The target is a bacterial chemotaxis protein.

Target sequence: MSPDDDKTGDDAPAEFLPASRKLQKKSGGPSGKFSKHKVEAAQSKIDQRAGAFMEQMRLELTKLRTAFRAVEEDHVANAESLAVIAATAREVKGMAGTFGFDLLTQIGDSLYEFAVDLKGLSEKRIKLIGSHIDAMELVIDKRITGDGGPEARELLAAMGIATDKLG

Starting binder: SYDVLLVAQEFDPEKKKAKLRLFIISPGKIVAVTVEVPYPEGEPEAEVTVPVPDPDSDDPDAEVVLRLRVPANPEALIFGRYTVTR

Backbone model:
């Protein structure tokens, strides 16, 4: 609340990224400042929650990609990195549904179930892990909210076939 | 440009063809198409060129050309990410 009836907000379209809010500064009497402040405070809280979710999701995806690169470099010696992949997939699964990314939840679940009990790695298993991470990054990058529709169900079914064959 | 997730769905070794399901990921949506392509022999991967309907056009006759790298092994499930330009 500036004496200035600042309007601040994120204007990112349909995305959970932080964005600057259109700022309109007005000088005014006490009642004008009070009303505008309450509206701007409520809008700022909504924007902060969406921004915090997207920031946390980027951290988790970075953690996934980093652990995956370690597996790519030395898959014989990287049972610890595989465990990080499984644990991080579980965190994404647990988080994404709360924020309307149901498809991301399902891809995370598929990756978790595949990685958590994996007894060893091969080039095909590594590629399948990498493909799950690719899909998760695209879902976030392109803002595929919800379950993604019939096309996404088809993709998930193909992932299920692949994880069954290679798991 | 488009990002595409590719899934190889079916291989027919007698006809030397693969049926590919392409998932084109655009902001806010997924478009899926199926194409049949000849699959290459002798290399672990090959580039294939397929015309597909343009997902960004209202014209049902509009097409874009995708250039994809696919494994030559017909039993492999293929997941790949491609950035495609028109």
């Amino acid at each position: 609340m500036s004496p200035d009836d600042d309007k601040t907000g994120d204007d990112a379209p349909a995305e959970f990224l932080p964005a600057s809010r259109k700022l309109q500064k007005k000088s005014g009497g006490p009642s004008g400042k009070f009303s505008k402040h309450k509206v701007e405070a409520a809008q700022s809280k909504i924007d902060q929650r969406a921004g915090a979710f997207m920031e946390q999701m980027r951290l988790e995806l970075t953690k996934l990609r980093t652990a995956f690169r370690a597996v790519e470099e030395d898959h014989v010696a990287n049972a610890e990195s595989l465990a990080v992949i499984a644990a991080t997939a579980r965190e994404v699964k647990g988080m994404a549904g709360t924020f309307g990314f149901d498809l991301l939840t399902q891809i995370g679940d598929s990756l978790y179930e595949f990685a958590v009990d994996l007894k060893g790695l091969s080039e095909k298993r590594i590629k399948l892990i990498g493909s799950h991470i690719d899909a998760m990054e695209l879902v976030i990058d392109k803002r595929i909210t919800g379950d993604g529709g019939p096309e996404a169900r088809e993709l998930l079914a193909a992932m299920g076939i692949a994880t069954d064959k290679l798991g | 440009s488009y990002d595409v997730l590719l899934v190889a769905q079916e291989f027919d070794p007698e006809k030397k063809k693969a049926k590919l399901r392409l998932f084109i990921i655009s902001p806010g949506k997924i478009v899926a198409v199926t194409v049949e392509v000849p699959y290459p022999e002798g290399e672990p991967e090959a580039e294939v060129t397929v015309p597909v309907p343009d997902p960004d056009s209202d014209d049902p006759d509009a097409e874009v050309v995708l250039r994809l790298r696919v494994p030559a092994n017909p039993e492999a499930l293929i997941f790949g990410r491609y950035t495609v330009t028109r």

All structures and binding effects here are computed, not measured, and may be mistaken.

Trial 1 makes R21N/F23V on the binder's second strand. R21 forms a salt bridge with target E154, and F23 rests against target E151, E154 and L155. Under these edits, predicted affinity falls steeply. N21 only grazes E154 and V23 only grazes E151, so the pair probably gives up both charge pairing and nonpolar cover on this helix.

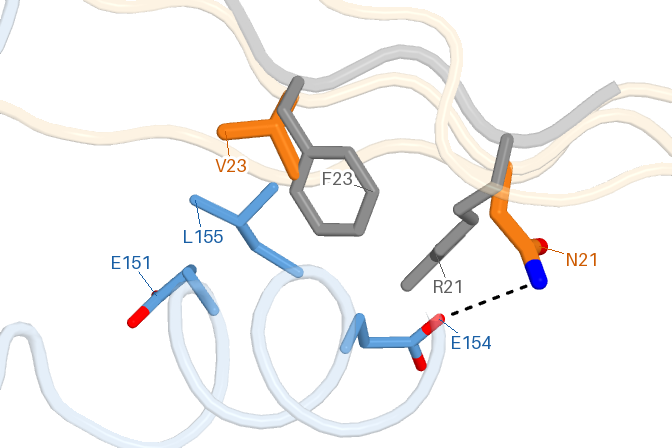
R21N/F23V near target E151, E154 and L155, with old side chains gray, new ones orange and target residues blue. Here and below, any dashes link polar atoms that lie close in one sampled model; the text follows the consensus of the predictions, so the two can differ.

Trial 2 pairs F23V with E45D, on the fourth strand, where E45 brushes target K127. The pair disfavors binding in the model. V23 again falls short of L155, D45 makes no lasting contact, and binder I30 loses target A152. The drop is smaller than in trial 1, suggesting that keeping R21 helps.

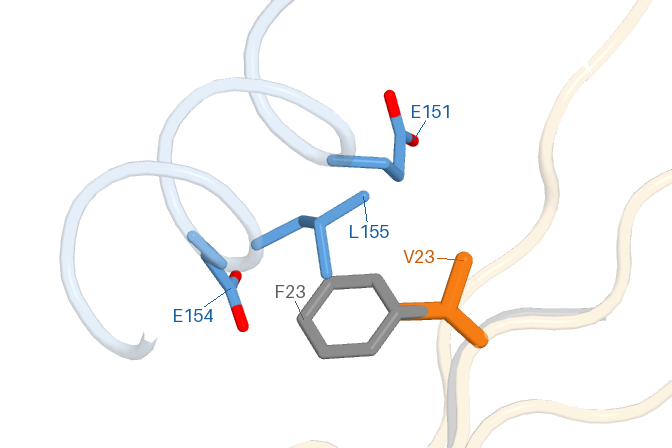
F23V beside target E151, E154 and L155.

Trial 3 is L5A/F23R/L77M. Besides F23, it replaces first-strand L5, which touches target A135 and L138, and loop residue L77, which touches target I161 and A162. With these edits, we see much looser predicted binding. R23 gains a salt bridge to E154 and a hydrogen bond to the E151 backbone, but misses L155, while A5 and M77 hardly reach the target. The new polar bonds apparently cannot repay the lost hydrophobic contact.

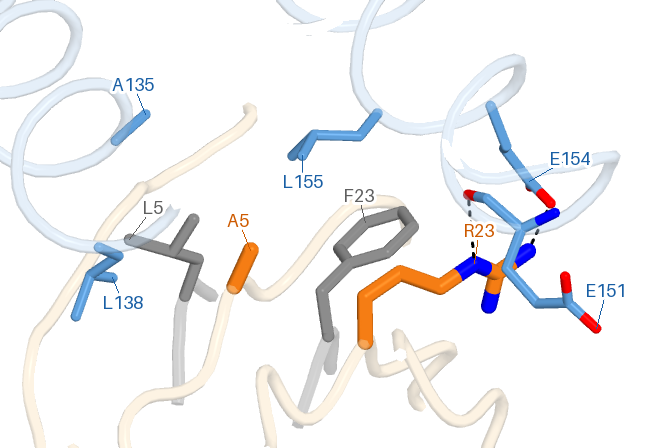
L5A and F23R among target A135, L138, E151, E154 and L155.

Trial 4 is I30R/L77W/F79W. Third-strand I30 meets target I144, E151 and A152, while F79, in the loop with L77, meets target L128, S131, A158 and M159. Of parent and variant, the better predicted binder is the parent, by far. The variant has no reliable placement, so a buried charge or crowding by the tryptophans is only a guess.

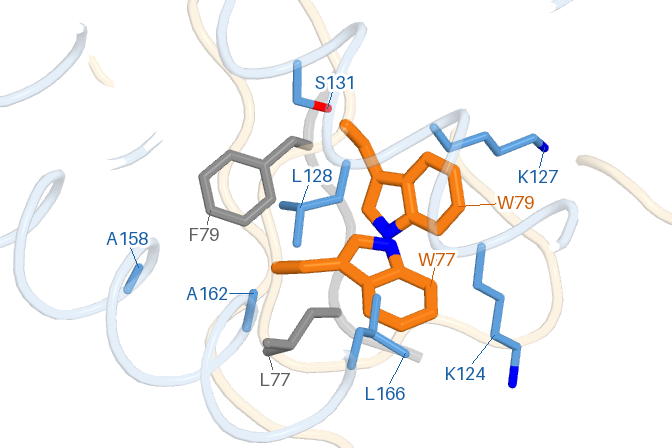
L77W and F79W near target L128, S131, A158 and A162.

Trial 5 combines F79L with A32E, a third-strand position against target E151. The variant is predicted to bind worse. Of the ring's partners, L79 keeps only S131, and binder F23 loses E151. E32 still touches E151, placing like charges together, so repulsion could explain the loss as readily as the smaller leucine.

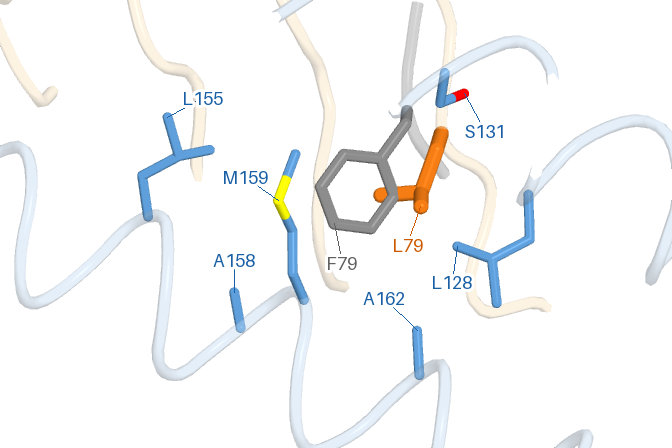
F79L among target L128, S131, A158 and M159.

Trial 6 is D3I/F23V/F79H, replacing two phenylalanines and first-strand D3, which lies against target L138 and forms a salt bridge with target K142. Computed affinity moves sharply downward. No trustworthy complex emerges. Isoleucine cannot pair with lysine, but its effect is inseparable from those of the other edits.

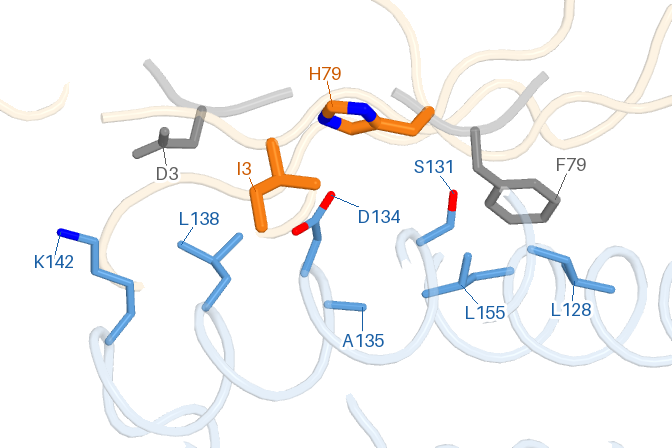
D3I and F79H near target L128, S131, L138 and K142.

Trial 7 is L5W/G28D. L5 sits on target A135 and L138, and loop residue G28 makes a backbone-to-backbone hydrogen bond with target K142. These edits strongly disfavor predicted binding. W5 reaches A135 and L155, but the hydrogen bond disappears and binder I25 and I30 both lose target I144. The loop may need glycine's backbone freedom, or tryptophan may push the sheet away.

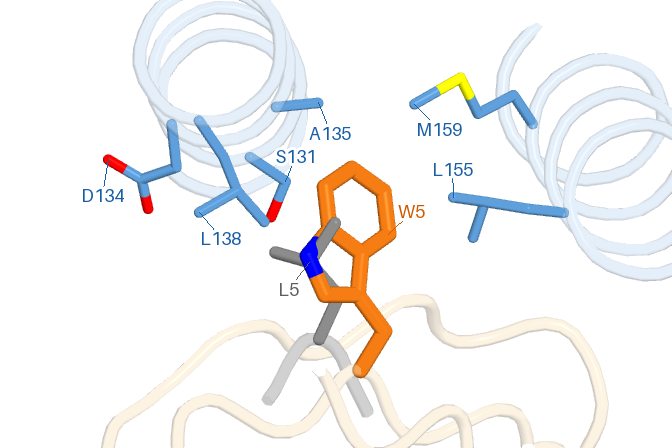
L5W beside target A135, L138 and L155.

Trial 8 combines F79M with K29Q, on the third strand, where K29 skims target I144. Introducing them leaves modelled binding about steady. Q29 skims I144 too, while M79 has no persistent target contact. The contacts do not explain why this costs so little, and the result cautions against treating F79 as essential.

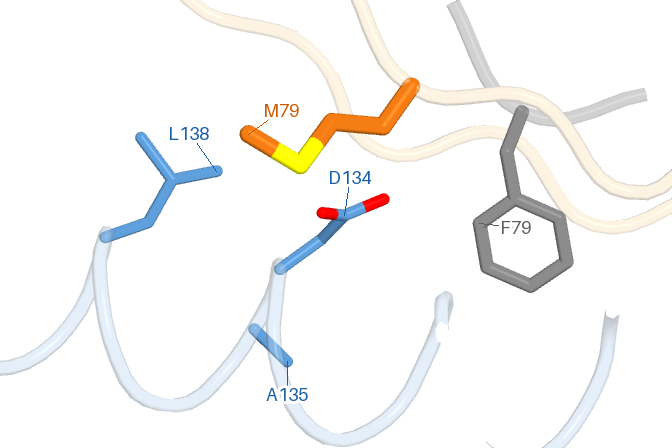
F79M near target D134, A135 and L138, with the old binder laid onto the new pose.

Trial 9 is I30H/R81W. I30 covers target I144, E151 and A152, and loop residue R81 leans on target D134 and L138. Between the two designs, the prediction heavily favors the parent. The variant cannot be placed with confidence. Histidine may be too polar beside I144, and tryptophan removes a positive charge near D134.

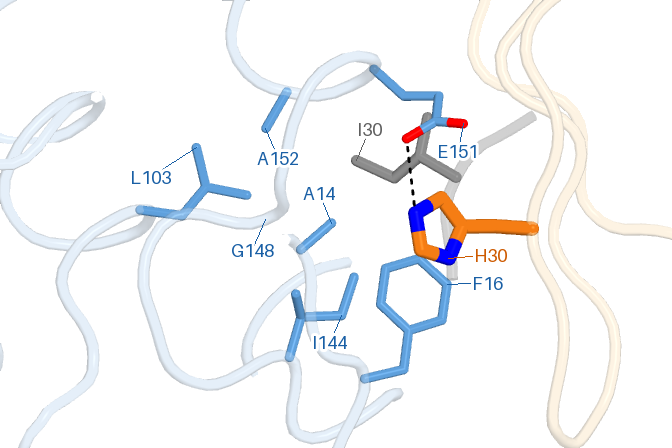
I30H near target I144, E151 and A152.

Trial 10 is R21Y/F23V, again changing the residues over target E151, E154 and L155. This variant is expected to bind much worse. Its position on the target is uncertain. Like asparagine, tyrosine cannot form the E154 salt bridge, which fits a role for that charge pair, though F23V accompanies both edits.

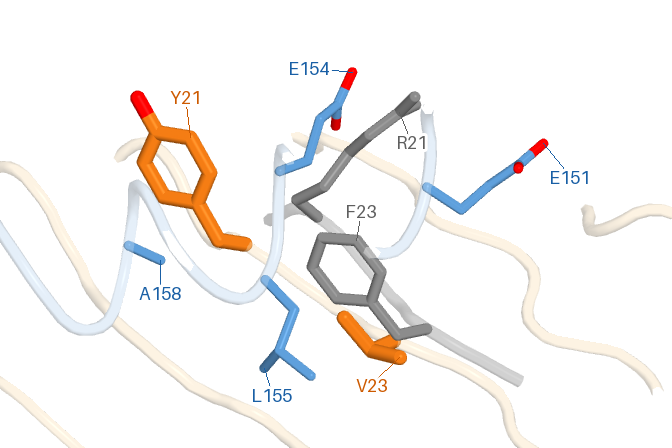
R21Y/F23V near target E151, E154, L155 and A158.

Trial 11 is F23R/K29D/F79L, replacing the rings that touch target L155 and M159 and the lysine beside target I144. Predicted affinity drops a long way. The model settles on no dependable arrangement. Lost nonpolar surface or the charge reversal at binder position 29 could be responsible.

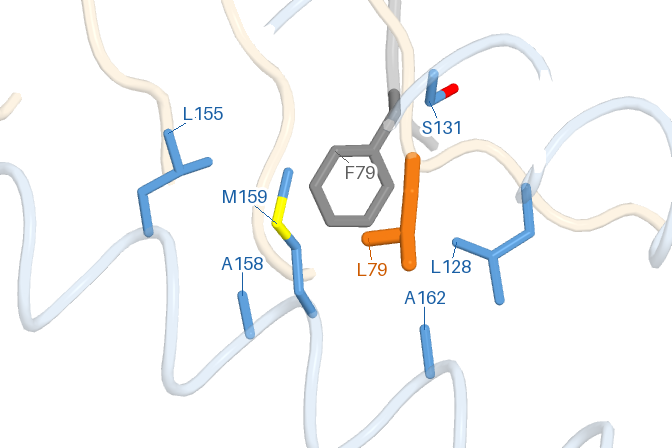
F79L near target L128, S131, A158 and M159, with the variant laid onto the earlier design's pose.

Trial 12 is L5F/I25F/T85P. L5 touches target A135 and L138, second-strand I25 touches target L138, K142 and I144, and loop residue T85 stays clear. Together the edits favor binding in the model, and the variant becomes the parent. F5 spreads over S131, D134, A135 and L155, F25 covers L138, I144 and L155, and binder R81 gains a salt bridge to target D141. The rings plausibly fill the hydrophobic space between the target's helices more fully. P85 makes no contact, though an indirect effect is possible.

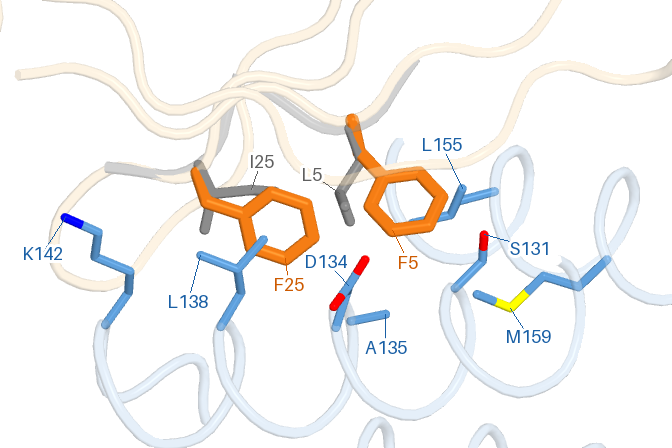
L5F and I25F among target S131, A135, L138 and L155.

Trial 13 is F25E/S26Y/R81W. F25 covers target L138, I144 and L155, its strand neighbor S26 brushes K142 and I144, and R81 touches D134 and L138 while pairing with target E137 and D141. With these edits, predicted binding is far looser. No credible pose is found. A carboxylate would suit that hydrophobic patch poorly, and losing the arginine's salt bridges may add to the cost.

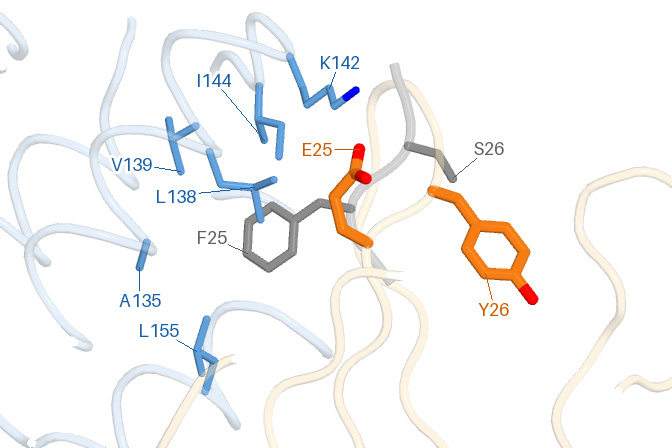
F25E/S26Y near target L138, K142, I144 and L155.

Trial 14 is E41V/A76D, at loop positions with no regular target contact. Of parent and variant, the better predicted binder is the variant, which becomes the parent. D76 forms a salt bridge with target K124, and binder I78 now meets K124 and K127. Binder F5 trades L155 for L138, and F23 loses E151. Since V41 stays off the target, the new charge pair is the likelier cause, though neither edit is tested alone.

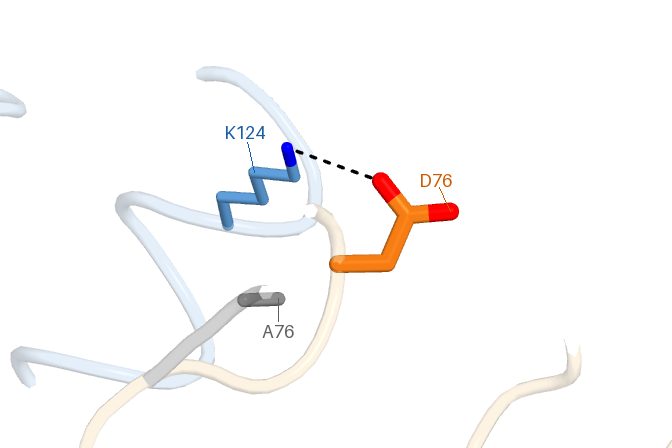
A76D beside target K124.

Trial 15 is F25A/I30T/F79L. In the parent, F25 covers target L138, I144 and L155, I30 meets I144, E151 and A152, and F79 meets S131, L155, A158 and M159. The variant is computed to bind far worse. A25 touches only K142, T30 only I144, and L79 keeps just a backbone hydrogen bond to S131. The bond between binder G28 and target K142 also goes. Shrinking these side chains together probably leaves the hydrophobic surface underfilled.

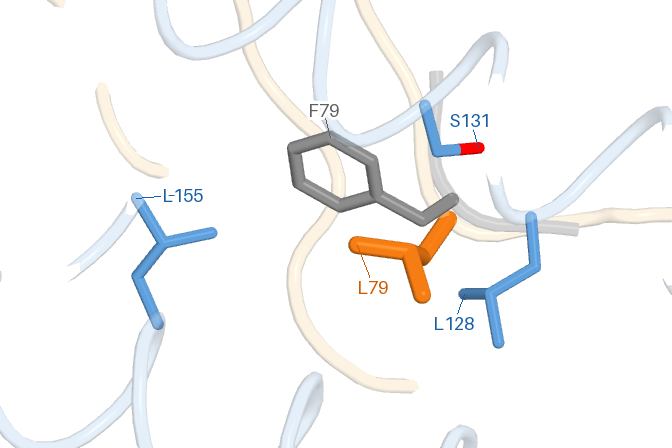
F79L near target L128, S131 and L155, with the old binder laid onto the new pose.

The best design comes from trial 14 and carries L5F/I25F/E41V/A76D/T85P. It is predicted to bind far better than the start, with a confidently modelled interface.

Final binder: SYDVFLVAQEFDPEKKKAKLRLFIFSPGKIVAVTVEVPYPVGEPEAEVTVPVPDPDSDDPDAEVVLRLRVPANPEDLIFGRYTVPR

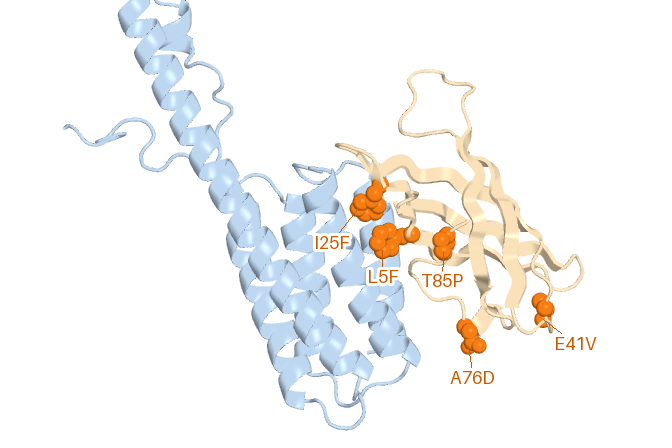
The final complex, with the target pale blue, the binder pale orange and side chains that differ from the start as orange spheres.

The predictions favor a binder whose sheet covers target A135, L138, I144 and L155 with large hydrophobic side chains: phenylalanine at binder positions 5, 23 and 25, and isoleucine at 30. F79 extends that cover to target A158 and M159, although methionine is tolerated there alongside K29Q. Around this core, they favor complementary charges, with binder D3 facing target K142, R21 facing E154 and D76 facing K124. They also favor keeping G28 for its backbone bond to K142, and R81 beside D134.

The predictions disfavor small or charged replacements in the core, and an acid facing target E151. Bulk alone seems insufficient, since every variant with a new tryptophan fares much worse. Each trial combines edits, so these preferences are firmer as a pattern than at any single position.